A cysteine sits in a loop just ahead of a helix, the first of the pair in a classic Cys-x-x-Cys motif. It belongs to our target, a glutaredoxin-like domain from Salisediminibacterium halotolerans, and an 87-residue helical minibinder is modelled against the surrounding surface. All structures and binding effects here come from computation, with nothing measured at the bench.

Target: MEVHFYTKENCSLCEQAETVLNMLHSEQLITCVHRIDIGESDELIERFQLRIPVVAANDGIVLAEGAVSYGEIAASLSS

Starting binder: SAERLRRRARRYAERLGELMEQFAEQAGGDPEIEEGLRALSSLTTSFLENVFEGEPSEEEIAEQFNDFENKAQALIFAVKKRLRANQ

This is the structural model for those sequences.
């Protein structure tokens, strides 16, 4: 499964989420993490600035946001 | 530029204020949510004072903005978590 990871630099919660995603990737529960820096456009900032970090599936369904945990995402992937 | 960062700071604070109003409407008198909202309000007031008062450099504004964003994000998600638990 591939995921989209909406993030920014110097974001403590985003760093925690990235650590969780790296663990899932190393365990092959996800195959690819598409990292999207919201600072790339005003549209991304408008949509995500108060919500980041956001982890979404390819179809746009949000798997987790904010304080992202391993268990939360692993459970979503197992459904 | 410092001017651009100040505009972004004001826009961020406006959007946060709108979110805080939404949280307040859902608080239902929960003291933990009320405390979170007071913390967010105090944090925002201090941030705007630091950015708009005096003559901070562009670098100083950027550092203050990032620190504010990280603290605000933590509080926002704490309030959201409490709201979900109350449902």

The binder's first helix faces target residues E46, Q49 and L50, while its third runs from target K8, N10 and S12 across to E65. Each candidate makes one swap in the running best, initially the starting binder, and is compared with it.

What happens with K80->H, which replaces a third-helix lysine that forms a salt bridge with target E65?

Prediction: Binding is reduced. Histidine finds no steady partner, and binder N66 loses its hydrogen bond to target K8. Shorter and mostly neutral, histidine is probably a weak substitute for lysine opposite a glutamate.

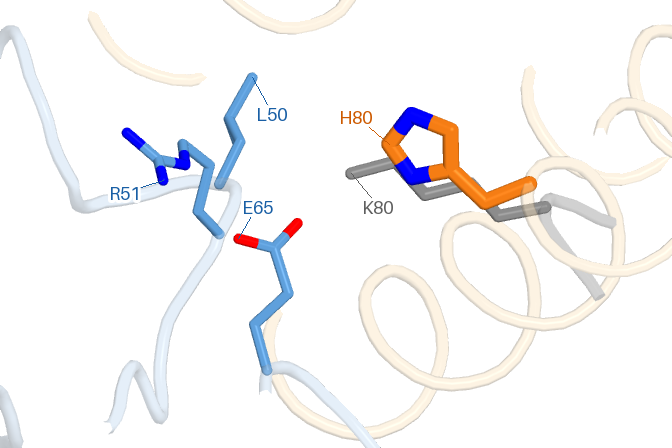
K80->H near target L50, R51 and E65, with the old side chain gray, the new one orange and target residues blue. Each close-up shows one of several predicted models, with close polar atoms joined by dashes; the discussion ignores those that don't recur across predictions.

How does N70->L fare, where the third-helix asparagine hydrogen-bonds to the backbone of target N10 and S12?

Prediction: Affinity falls sharply in the model, and the binder cannot be placed with confidence. Leucine's side chain makes no hydrogen bonds, so it likely covers polar backbone groups without satisfying them.

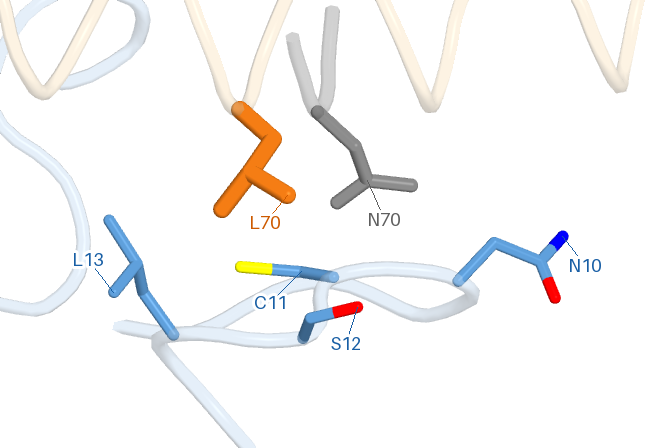
N70->L beside target N10, C11, S12 and L13.

On the first helix, binder Y12 rests against target Q49 and L50. What does Y12->S do?

Prediction: This candidate scores far below the running best, with no reliable binding pose. Serine presumably cannot supply the broad surface that the ring lays against that loop.

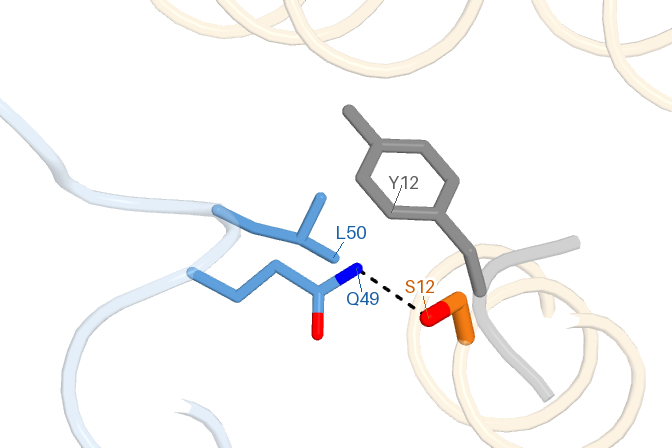
Y12->S beside target Q49 and L50.

Binder Q73, on the third helix, only grazes target C11, L13, Q49 and I52. What comes of Q73->D?

Prediction: It is a much poorer predicted binder, and its position on the target becomes uncertain. These neighbours are largely nonpolar, and burying a negative charge among them is probably costly.

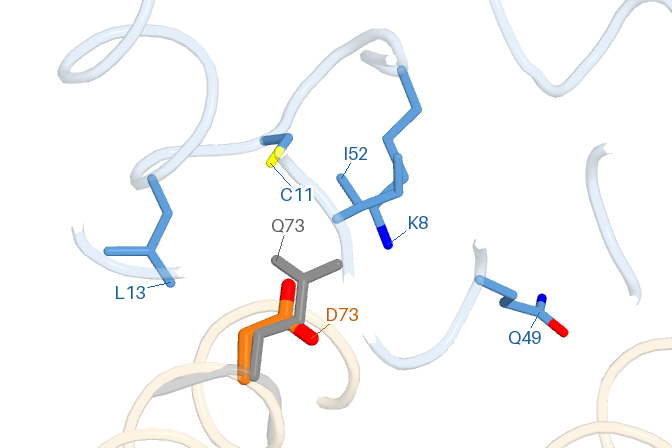
Q73->D amid target K8, C11, L13, Q49 and I52.

What about Y12->I, putting a branched hydrocarbon where the binder's ring meets target Q49 and L50?

Prediction: It underperforms badly in silico, again without a trustworthy pose. Together with the serine result, this suggests that the position needs tyrosine's reach or flat shape, and that hydrophobicity alone is insufficient.

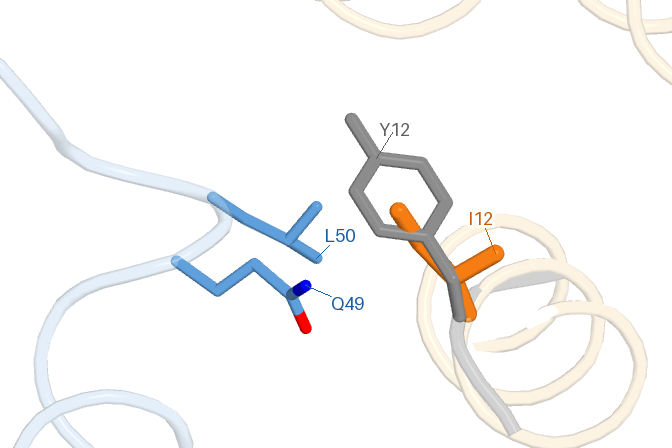
Y12->I laid onto the earlier design's pose, with target Q49 and L50.

Binder F77, on the third helix, brushes target E65, G66 and A67. How does F77->D change things?

Prediction: Binding is improved in the model, and D77 joins the running best. The aspartate fits against target A67 and hydrogen-bonds to its backbone. Binder K81 also bonds to that backbone, while binder N66 lets go of target K8. Exposed backbone seems better served by a small polar partner than by a loosely placed ring.

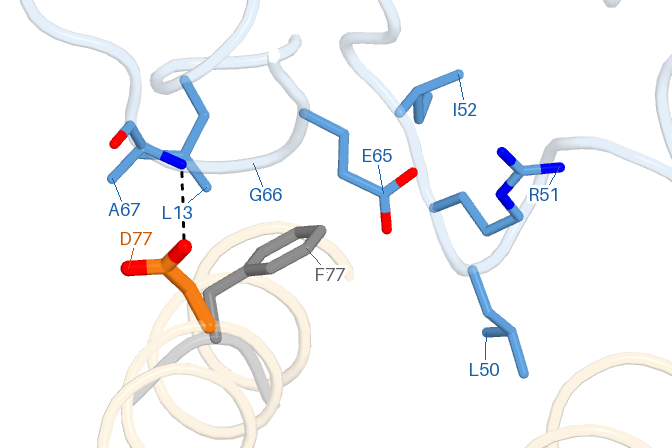
F77->D with target L13, L50, R51, I52, E65, G66 and A67.

What is the effect of R11->L, which removes a first-helix arginine paired with target E46?

Prediction: Binding is essentially unchanged, so R11 stays. Leucine makes no lasting contact. Binder R15 loses a hydrogen bond to target Q49, and binder N66 regains its bond to target K8. The R11 salt bridge appears dispensable, perhaps because R15 also pairs with target E46.

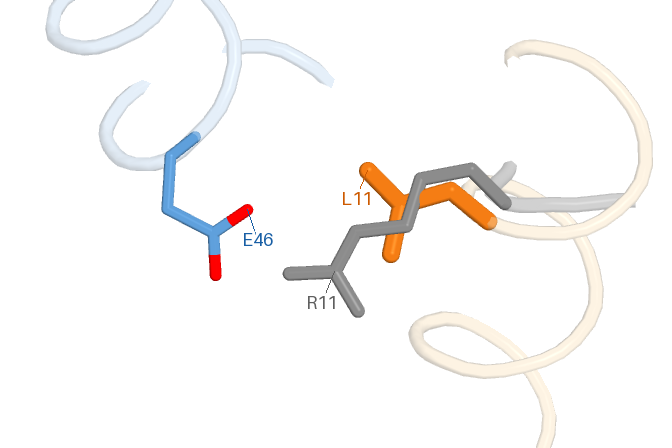
R11->L opposite target E46.

One turn along, binder R15 makes that salt bridge to target E46 and a hydrogen bond to target Q49. How does R15->Y compare?

Prediction: Computed affinity drops steeply, and no dependable pose emerges. Tyrosine lacks both the charge and the flexibility that likely let arginine serve these partners together.

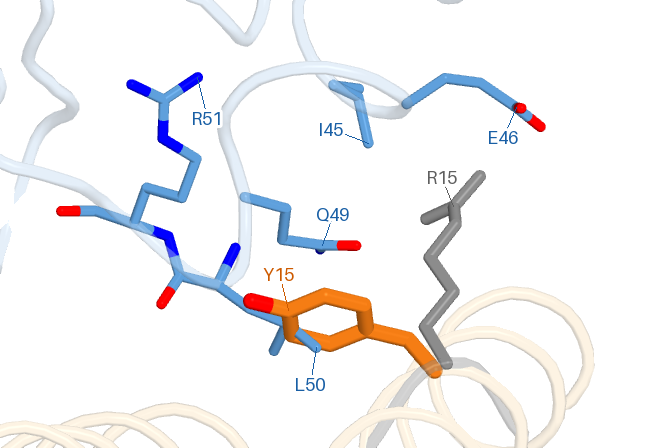
R15->Y laid onto the earlier design's pose, with target I45, E46, Q49, L50 and R51.

Binder A74, on the third helix, has only a faint contact with target L13. What follows from A74->I?

Prediction: The candidate outperforms the running best in silico, and I74 is carried forward. Isoleucine packs against target L13, binder R15 gains a hydrogen bond to the backbone of target E46, and binder I76 loses contact with target L50. The added packing may contribute, but these shifts leave the cause uncertain.

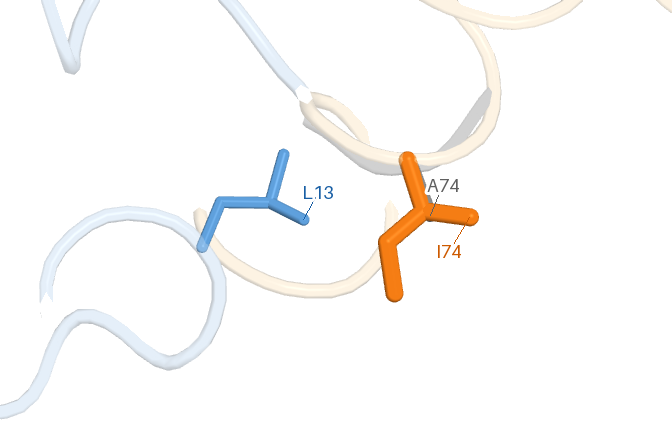
A74->I next to target L13.

What does L16->Y bring, at a first-helix leucine that just skims target L50?

Prediction: It scores far below the running best and has no convincing placement. So light a contact does not explain the loss, though the larger ring might crowd the interface or disturb the binder's own helices.

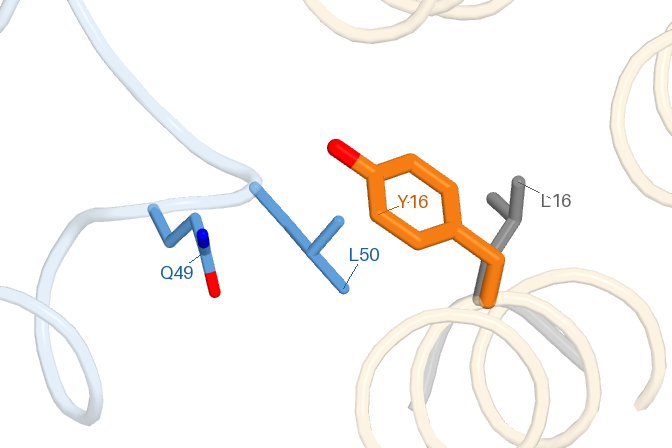
L16->Y laid onto the earlier design's pose, with target Q49 and L50.

How does Q73->L play out, replacing the binder glutamine that lightly touches target C11, L13, Q49 and I52?

Prediction: Modelled affinity rises, and L73 enters the running best. Leucine nestles against target L50 and I52, and binder I76 recovers its contact with target L50. A nonpolar side chain of this size plausibly fills the hydrophobic patch, where aspartate would have buried a charge.

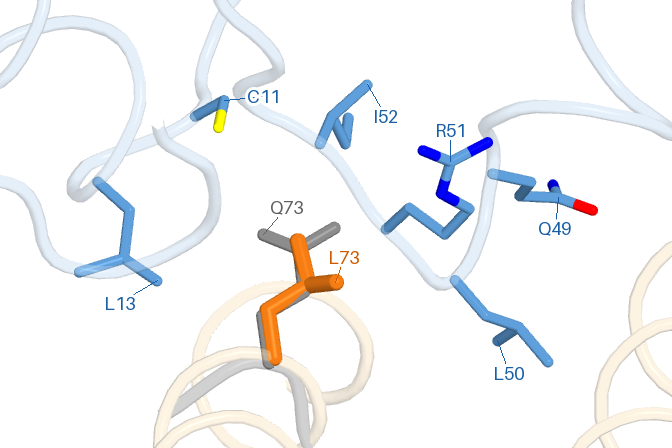
Q73->L amid target C11, L13, Q49, L50, R51 and I52.

Binder I74 now leans on target L13. What if I74->G removes its side chain?

Prediction: The two designs score about level, and I74 is retained. Glycine hardly reaches target L13, and binder N70 loses a hydrogen bond to the side chain of target S12. Packing from position 74 seems inessential, at least with L73 present.

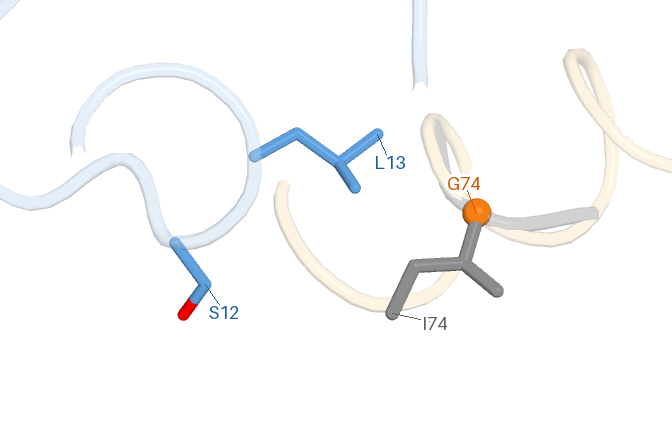
I74->G near target S12 and L13.

And I74->T, which puts a smaller, polar branch in place of the isoleucine against target L13?

Prediction: Computed binding is about unchanged, leaving the running best as it is. Threonine only grazes target L13. Binder N66 loses its bond to the backbone of target N10, and binder N70 its bond to the side chain of target S12. The position looks tolerant, so the earlier gain from isoleucine is hard to credit to packing alone.

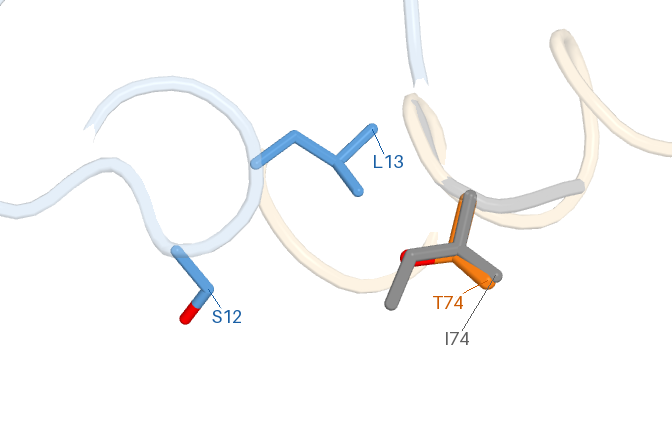
I74->T near target S12 and L13.

Binder L73 sits against target L50 and I52. Where does L73->V land?

Prediction: Valine makes a poorer predicted binder. It touches target L13 and L50 but no longer packs against I52. Binder D77 loses its packing on target A67 and binder N70 its bond to the side chain of target S12, although binder N66 regains target K8. The shorter side chain probably underfills the patch.

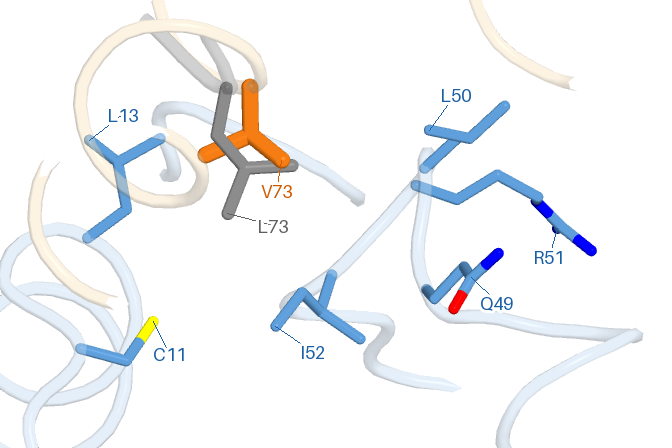
L73->V amid target C11, L13, Q49, L50, R51 and I52.

Binder N70 hydrogen-bonds to the backbone of target N10 and S12, and to the S12 side chain. What does N70->D do?

Prediction: Modelled affinity holds about steady, and N70 remains. Aspartate keeps the bonds to target S12 but not to N10. Binder N66 also loses the backbone of target N10, while binder E69 gains a bond to target Q49. Unlike leucine, both asparagine and aspartate accept hydrogen bonds, which may be the key requirement here.

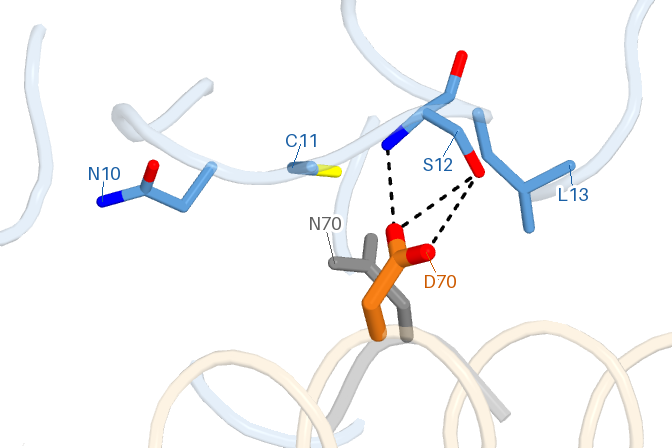
N70->D beside target N10, C11, S12 and L13.

What happens when L73->F puts a ring where the binder's leucine meets target L50 and I52?

Prediction: The candidate underperforms by a wide margin in silico. Phenylalanine contacts target C11, L13 and I52 but gives up L50. The rigid ring is likely too bulky to sit where leucine does.

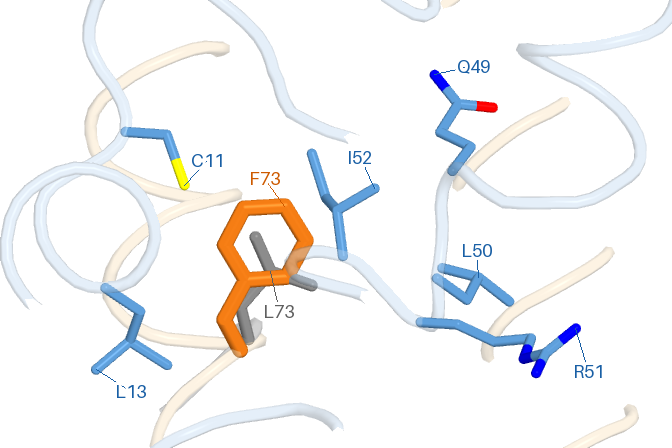
L73->F amid target C11, L13, Q49, L50, R51 and I52.

The best design overall carries F77->D, A74->I and Q73->L. It is a far better predicted binder than the start, with a confidently modelled interface.

Final binder: SAERLRRRARRYAERLGELMEQFAEQAGGDPEIEEGLRALSSLTTSFLENVFEGEPSEEEIAEQFNDFENKALILIDAVKKRLRANQ

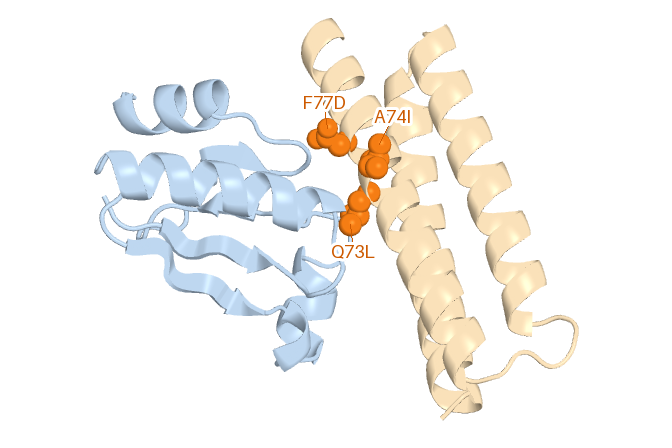
The final complex, with the target pale blue, the binder pale orange and side chains that differ from the start as orange spheres.

What does this target want? The predictions favor a hydrophobic centre with well-matched polar contacts around it. Binder position 73 does best with leucine against target L50 and I52; avoid a negative charge, a shorter branch or a ring there. Binder Y12 should keep its ring against target Q49 and L50, and nearby binder L16 should not grow to tyrosine.

Around that centre, the predictions favor small hydrogen-bonding side chains facing target backbone: asparagine or aspartate, rather than leucine, at binder position 70 by target S12, and aspartate at binder position 77 by target A67. Long, positive side chains suit the target's glutamates, with binder R15 at target E46 and binder K80 at target E65, where tyrosine and histidine respectively fall short. Binder positions 11 and 74 appear to leave the most freedom.